# Antibody substitutions against a Parabacteroides phage integrase SAM-like domain-containing protein

The starting design is an antibody Fv modelled against a largely helical site on a phage integrase SAM-like domain-containing protein from Parabacteroides. All structures and binding effects here are computed, not measured.

Target sequence, possibly a single domain of the protein: MTQNIFVYMDFQVARKREAGKDSTADLYRVVRNRLYRFWKGASLQWTDITTAMVDDFGGSLRAEGLAVNTVNSYLSSFRALCHTALREGLPGPACDPFAGLHLKREE

Starting design: VH: QVQLVESGGGLVKPGGSLRLSCAASGFTFSTAYMNWVRQAPGKGLEWVGRINDKLLDYTTDHAAPVKGRFAISRDDSENTLYLQMNSLKTEDTAVYYCTTGTSPFGGISFNGLDVWGQGTMVTVSS VL: DIQMTQSPSSLSASVGDRVTITCRAGQSIYLFLNWYQQKPGKAPKLLIYAASRLQSGVPSRFSGSGSGTDFTLTISSLQREDFATYYCQQIDSLSSFGGGTKVEIK

A model of the two together, with the target as the first chain:
């Protein structure tokens, strides 16, 4: 059994707003909304977050025509939320699904 | 100033249909995640369902007892939430509340339901 | 559908007593539990969200604790206006409420 990640993401948005970090809160909310649309479901479980899923999500963001830096920011924020969950004692993704992440920033 | 007002309740026979409305004011309705909660006379609270905003294509979730029979919709231009109830059963008899969660930083449903209407009574009886 | 078991179903207490109400989730819901107060003929009022966060305007005698499956609402010193039925709500998987706890004054 795993918890609904969208509820956890909304909780983290509120934490950032309470801390006065409105830009980070807005970013987390945007990532939450994009994940929800991408996943097309009411529930996203920790076991659903795999390397393949993260790669496909990144692909969906690029298909929207978003700038490379924007896609990288969204994926980095998603990674940060997963790491925060692990620190707080939630199951988190089983393996680091971001280990194979290729950010297309440099060249 | 923040207000939700339900209407459309009444007496209906089993198998019938009824449409509830909820008029919202005093907050940004278009980004709120709206909920319906019901309470049978003398009984506890029961969550009925929820509808997301336009960004999430107004997708909905329903509790198992009403899934397939009830439909939640909204009209953001009229600040109005709807509950279409079909194939009504006597166990659907309840006061129906529309409700949402608000926060100082925006409407996020996980914050608990801090805005409630006064409810509208639906009686399903032969 | 996550079953929420609330206990006791009713209790009697005197003004000034410490009152404790418990809620158990059928599976872990982390911190995603809310507490509500409802008086007869009125809509519910949010007291606590995210297990322990006090809603604005709610007296500090109310507090919430717990995580995972076991949650507690505490009223540190019961007041006459605290006569009500109290409900927990989980929001981790869809949503569901506990059965309620009616608090009566002796």
């Amino acid at each position: 059994m795993t918890q609904n990640i969208f509820v956890y993401m909304d909780f983290q948005v509120a934490r950032k707003r309470e801390a006065g970090k409105d830009s980070t809160a807005d970013l987390y909310r945007v990532v939450r909304n994009r994940l929800y649309r991408f996943w097309k479901g009411a529930s996203l479980q920790w076991t659903d977050i795999t390397t393949a899923m993260v790669d496909d999500f990144g692909g969906s963001l690029r298909a929207e025509g978003l700038a490379v830096n924007t896609v990288n920011s969204y994926l980095s924020s998603f990674r940060a939320l997963c790491h925060t969950a692990l620190r707080e004692g939630l199951p988190g993704p089983a393996c680091d699904p971001f280990a194979g992440l290729h950010l297309k920033r440099e060249e | 100033q923040v207000q939700l007002v339900e209407s459309g309740g009444g007496l209906v026979k089993p198998g019938g249909s009824l449409r509830l409305s909820c008029a919202a004011s005093g907050f940004t309705f278009s980004t709120a995640y709206m909920n319906w909660v019901r309470q049978a006379p003398g009984k506890g609270l029961e969550w009925v369902g929820r509808i997301n905003d336009k960004l999430l294509d107004y997708t909905t979730d329903h509790a198992a007892p009403v899934k397939g029979r009830f439909a939640i919709s909204r009209d953001d231009s009229e600040n109005t939430l709807y509950l279409q109830m079909n194939s009504l059963k006597t166990e659907d008899t309840a006061v129906y509340y529309c409700t949402t969660g608000t926060s100082p930083f925006g409407g996020i449903s996980f914050n608990g339901l801090d805005v409630w209407g006064q409810g509208t009574m639906v009686t399903v009886s032969s | 559908d996550i079953q929420m078991t609330q206990s006791p179903s009713s209790l009697s207490a005197s003004v000034g007593d410490r009152v404790t109400i418990t809620c158990r989730a059928g599976q872990s819901i982390y911190l995603f539990l809310n507490w509500y107060q409802q008086k007869p003929g009125k809509a519910p009022k949010l007291l606590i969200y995210a297990a322990s966060r006090l809603q604005s305007g709610v007296p500090s005698r109310f507090s919430g604790s717990g995580s995972g499956t076991d949650f507690t609402l505490t009223i540190s010193s019961l007041q006459r206006e605290d006569f009500a039925t109290y409900y927990c709500q989980q929001i981790d998987s869809l949503s569901s409420f506990g059965g309620g706890t009616k608090v009566e004054i002796k």

Numbering runs sequentially along each chain, without an antibody numbering scheme. Binder residues are marked VH or VL; unmarked residues belong to the target.

VL Y30, VL L31, VL F32 and VH F110 gather around target F11. VL D92 meets target Q3 and N4, while VH F105 and VL R53 reach target E18. In CDR-H2, VH N52, VH L55 and VH L56 engage the stretch carrying target N33, Y36 and R37. This design is the first running best.

## VL F32W + VL D92Y

Does this variant show enhanced predicted affinity over the running best?

Result: No, greatly diminished. VL F32 lies against target V7, Y8 and F11, and VL D92 hydrogen-bonds to the backbone of target N4. The variant cannot be placed reliably, so its contacts are unknown. Either larger side chain might crowd the interface.

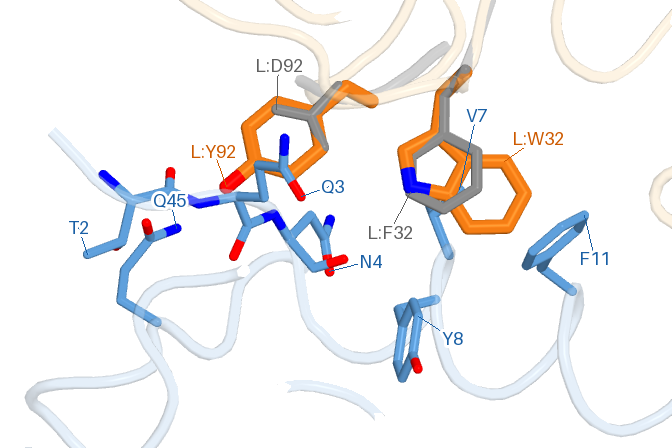
VL F32W + VL D92Y overlaid on the earlier pose near target Q3, N4, V7, Y8 and F11, with old side chains gray, new ones orange and target residues blue. Dashes in these pictures mark polar contacts in a single prediction; the text counts only contacts that most of the models share.

## VH Y33T + VL I91V

Which direction does predicted affinity move with this pair?

Result: Upward. VH 33 has no lasting target contact before or after, and VL 91 only grazes target V7 either way. Elsewhere, VH T59 comes to rest against target Y36. The smaller side chains may let the loops settle, though their direct contacts do not explain the gain. Both substitutions enter the running best.

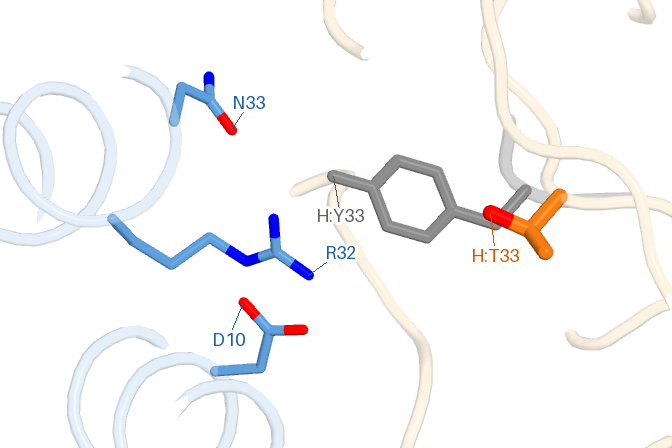
VH Y33T with target D10, R32 and N33.

## VH L55A + VL S93P

Would these substitutions make the binder better in the model?

Result: Probably not; it looks unchanged. VH 55 keeps its hydrogen bond to target R37, which uses the binder's backbone and so needs no leucine. VL P93 adds contact with target N4, but VH T59 leaves target Y36. The running best stands.

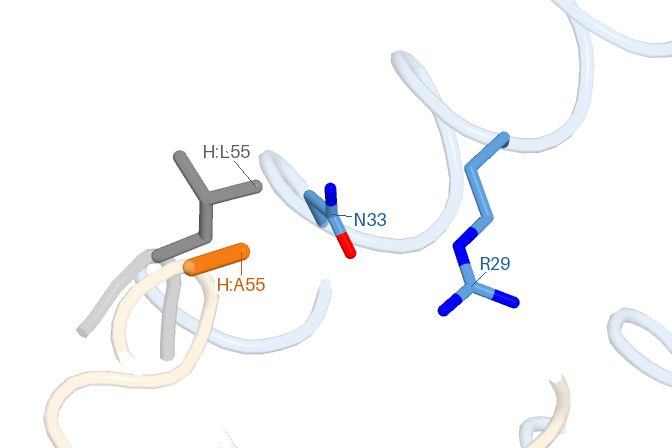
VH L55A with target R29 and N33.

## VH D57Y + VH F110K

Does this pair hurt predicted binding?

Result: Yes, badly. Tyrosine removes the charge that VH D57 uses in a salt bridge with target R37. Lysine puts a charge where the VH F110 ring covers target D10, F11 and A14. Either could be costly, but the variant yields no trustworthy pose to inspect.

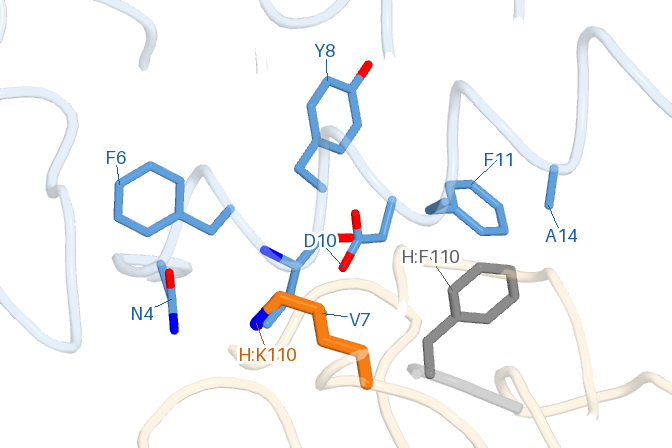
VH F110K overlaid on the earlier pose near target V7, D10, F11 and A14.

## VH G107S + VH F110W

Is any binding benefit expected from this variant?

Result: None; it is a predicted liability. VH W110 keeps the phenylalanine's partners and adds a hydrogen bond to the backbone of target D10. However, VH 107 loses its faint contact with target D10 and R29, and the VH L55 backbone bond to target R37 disappears. An added hydrogen bond does not guarantee a gain, and the pair is dropped.

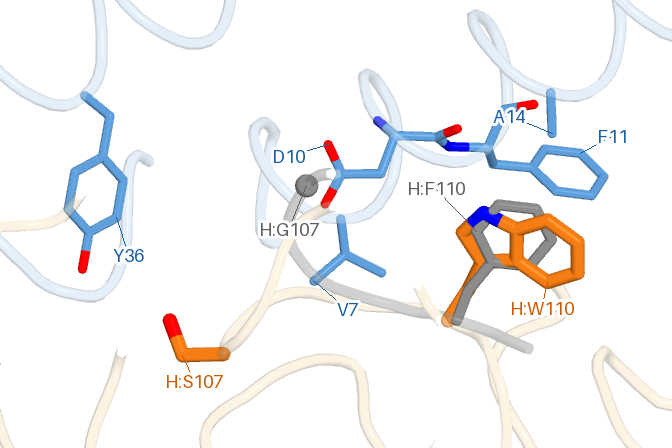
VH G107S + VH F110W with target V7, D10, F11, A14 and Y36.

## VH L55A + VL L31I

Does this variant show enhanced predicted affinity over the running best?

Result: Yes, enhanced. VH A55 retains the backbone bond to target R37, and VL I31 sits against target F11 as leucine does. VH L55A gives no gain alongside VL S93P, which hints that isoleucine fits the ring better, although neither substitution is tested alone. Both are carried forward.

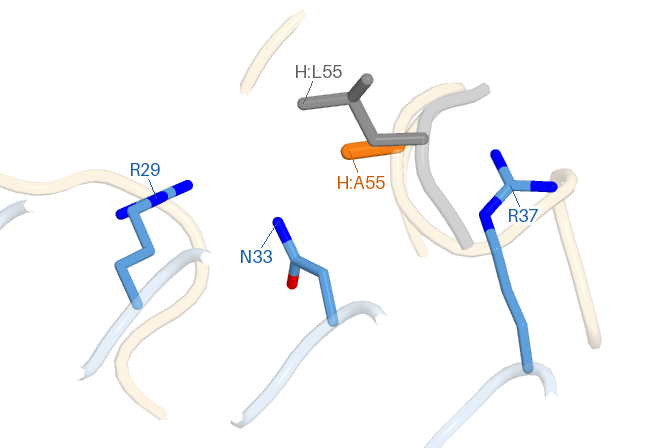
VH L55A with target R29, N33 and R37.

## VH L56F + VH G106E

Which way does modelled affinity move with these substitutions?

Result: Sharply downward. VH 56 keeps target Y36 but trades N33 for R32, while VH 106 stays out of contact. The hydrogen bond from VH N52 to target Y36 vanishes, as do the links from VH A55 and VH D57 to target R37. The bulky ring may displace CDR-H2, though losing a flexible glycine in CDR-H3 could also matter.

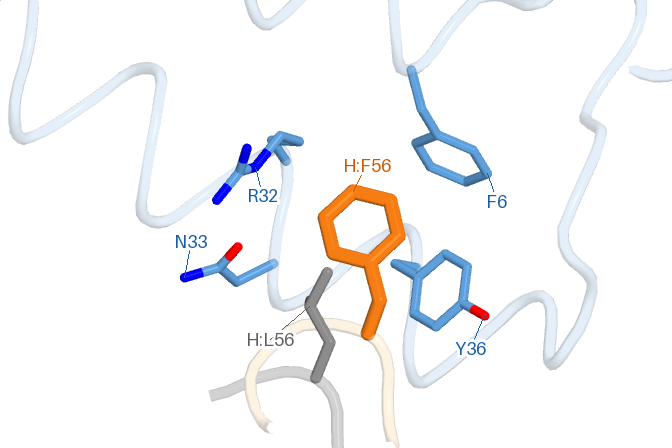
VH L56F with target F6, R32, N33 and Y36.

## VH G107R + VL I29L

Would this pair make the binder better in the model?

Result: Probably not; it looks about the same. VH R107 just brushes target R29, where glycine has no stable contact, and VL 29 skims target Q3 either way. Both positions appear peripheral, and neither substitution is kept.

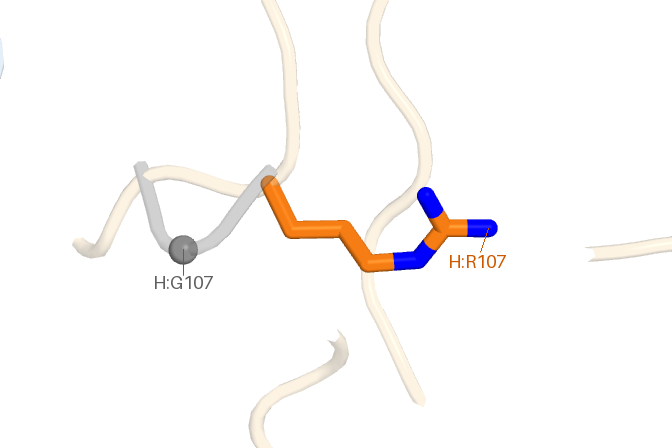
VH G107R, with no target residue near enough to be drawn.

## VH D57E + VH F110W

Does this variant hurt predicted binding?

Result: No, it is essentially unchanged. VH E57 still touches target R37 but loses the salt bridge. VH W110 covers target D10, F11 and A14 as phenylalanine does. Tryptophan thus seems tolerable, suggesting that the earlier loss with VH G107S + VH F110W owes something to the serine or the combination. The running best remains.

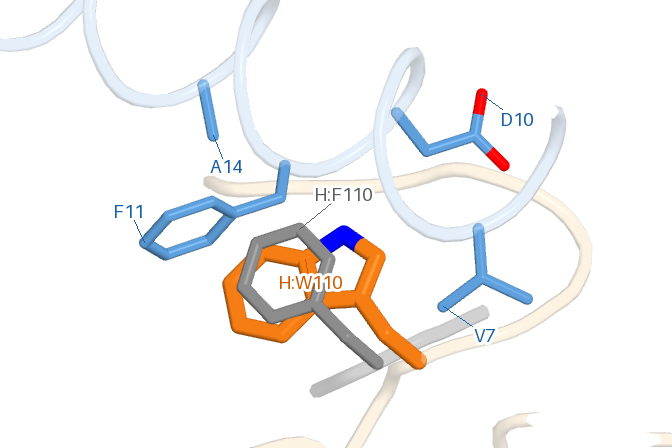
VH F110W with target V7, D10, F11 and A14.

## VH L56I + VH F105L

Is there any binding benefit from this pair?

Result: Yes, a predicted benefit. VH I56 preserves contact with target N33 and Y36. VH 105 keeps target A14 and shifts from R17 to E18, while VH T59 loses a hydrogen bond to target Y36. Compact aliphatic side chains may fit these helix surfaces more closely, but the credit cannot be divided. Both join the running best.

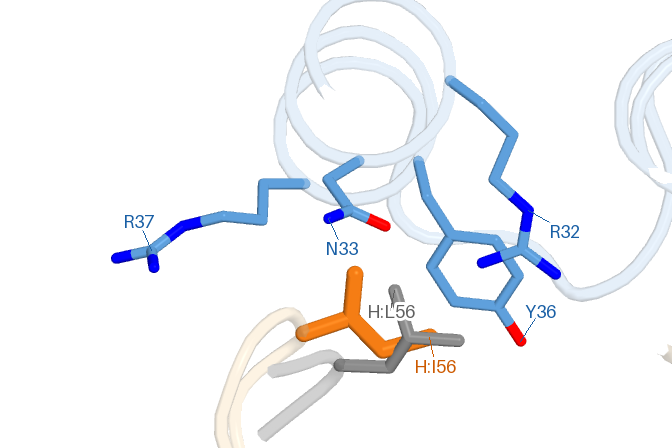
VH L56I with target R32, N33, Y36 and R37.

## VH L105Y + VH F110Q

Does this variant show enhanced predicted affinity over the running best?

Result: No, diminished. VH Y105 hydrogen-bonds to target E18 but leaves A14, and VH Q110 loses hold of target D10, F11 and A14. VH S109 also loses its hydrogen bond to target D10, and VL D92 its packing against target N4. The new polar bond probably cannot repay the missing aromatic cover.

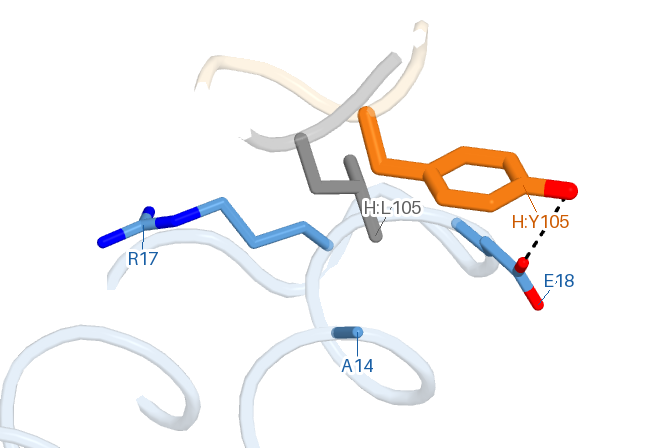
VH L105Y with target A14, R17 and E18.

## VH D57E + VL I31G

Which direction does predicted affinity move with this pair?

Result: Steeply downward. At VH 57, the salt bridge to target R37 dwindles to a glancing contact. VL G31 has no side chain to lay against target F11, and VL D92 loosens from target Q3 and N4. Since VH D57E is tolerated alongside VH F110W, the glycine is the likelier cause.

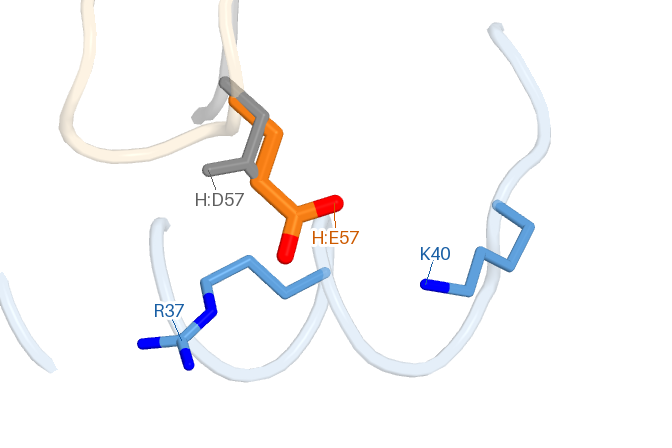
VH D57E with target R37 and K40.

## VH L105F + VH I108Q

Would these substitutions make the binder better in the model?

Result: Probably not; it looks unchanged. VH 105 moves from target A14 and E18 to R17, and VH 108 from target D10 to R29. VH D53 gains a salt bridge with target R29, but VL R53 nears the like-charged target R15. These shifts may cancel, and the pair is not kept.

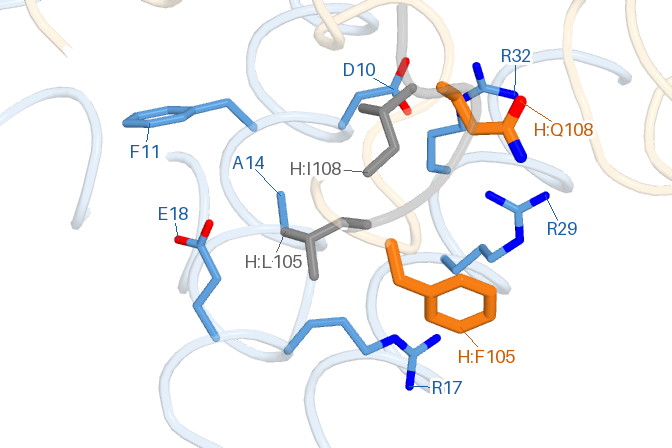
VH L105F + VH I108Q with target D10, A14, R17, E18 and R29.

## VH A55L + VH I56L

Does this pair hurt predicted binding?

Result: Yes, severely. Restoring the original leucines turns the marginal contact at VH 55 into a backbone bond to target R37, keeps VH 56 against target N33 and Y36, and restores the VH T59 hydrogen bond to target Y36. Yet VH I108 leaves target D10, and VL D92 stops nestling against target N4. The local contacts do not explain the loss; perhaps the leucines shift the whole Fv.

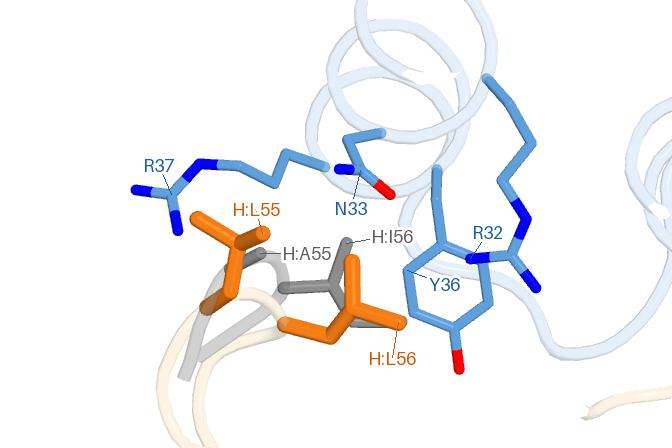
VH A55L + VH I56L with target R32, N33, Y36 and R37.

## VH L105T + VL F32M

Is any binding benefit expected from this variant?

Result: None; it is a large predicted liability. VH 105 exchanges target A14 and E18 for R17. VL M32 still reaches target V7, Y8 and F11 but loses Q3. Flexible methionine may match these aromatic neighbours less well than a flat ring, though the shorter threonine could share the blame.

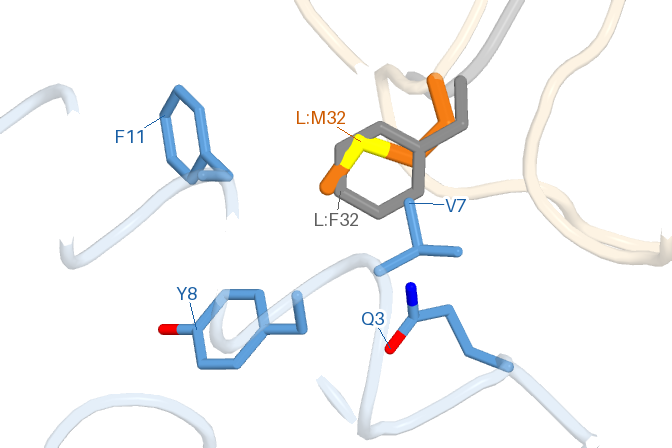
VL F32M with target Q3, V7, Y8 and F11.

## VH I56P + VL D92S

Does this variant show enhanced predicted affinity over the running best?

Result: No, greatly diminished. VH P56 keeps target Y36 but loses N33. At VL 92, the network with target Q3 and N4 shrinks to a bond between backbones. VH N52 and VH A55 gain contact with target Y36 and N33 respectively, but the VH D57 salt bridge to target R37 lapses into simple contact, and VH I108 leaves target D10. Proline may distort CDR-H2, and serine probably cannot replace the carboxylate.

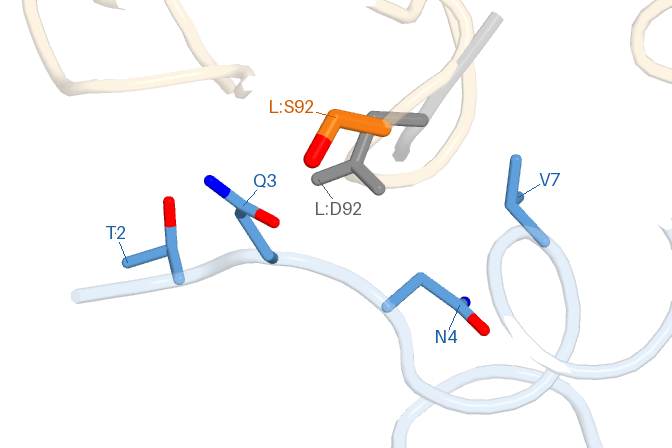
VL D92S with target T2, Q3, N4 and V7.

## The overall best design

The best design carries VH Y33T + VH L55A + VH L56I + VH F105L + VL L31I + VL I91V. It is predicted to bind far better than the start, with a confidently modelled interface.

Final design: VH: QVQLVESGGGLVKPGGSLRLSCAASGFTFSTATMNWVRQAPGKGLEWVGRINDKAIDYTTDHAAPVKGRFAISRDDSENTLYLQMNSLKTEDTAVYYCTTGTSPLGGISFNGLDVWGQGTMVTVSS VL: DIQMTQSPSSLSASVGDRVTITCRAGQSIYIFLNWYQQKPGKAPKLLIYAASRLQSGVPSRFSGSGSGTDFTLTISSLQREDFATYYCQQVDSLSSFGGGTKVEIK

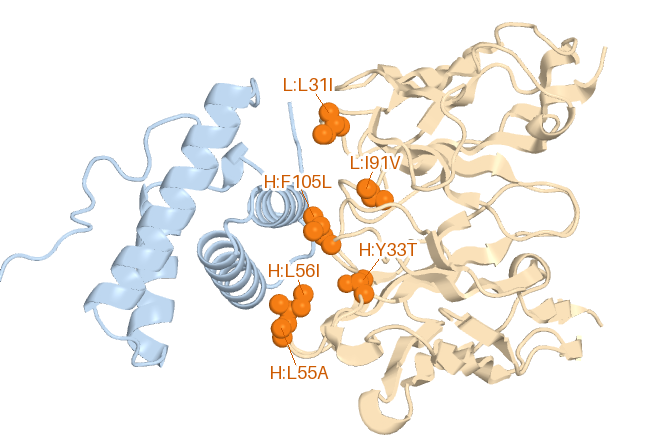
The whole final complex, with the target pale blue, the binder pale orange and side chains that differ from the start as orange spheres.

## What this target wants from a binder

The predictions favor hydrophobic cover around target F11: phenylalanine at VL 32, isoleucine at VL 31 and an aromatic ring at VH 110. Beside them, VL Y30 rests on target Y8 and L90 and hydrogen-bonds to target E88.

On the neighbouring helical surfaces they favor compact side chains, with VH I56 against target N33 and Y36, alanine at VH 55, and VH L105 against target A14 and E18. Polar partners complete the modelled interface: VL D92 with target Q3 and N4, VH S109 with target D10, VH D57 with target R37, and VL R53 with target E18.

Because the substitutions come in pairs, the cautions are inferences. The predictions argue against lysine or glutamine at VH 110, glycine at VL 31, replacing VL F32 or VL D92, phenylalanine or proline at VH 56, and restoring both leucines at VH 55 and VH 56.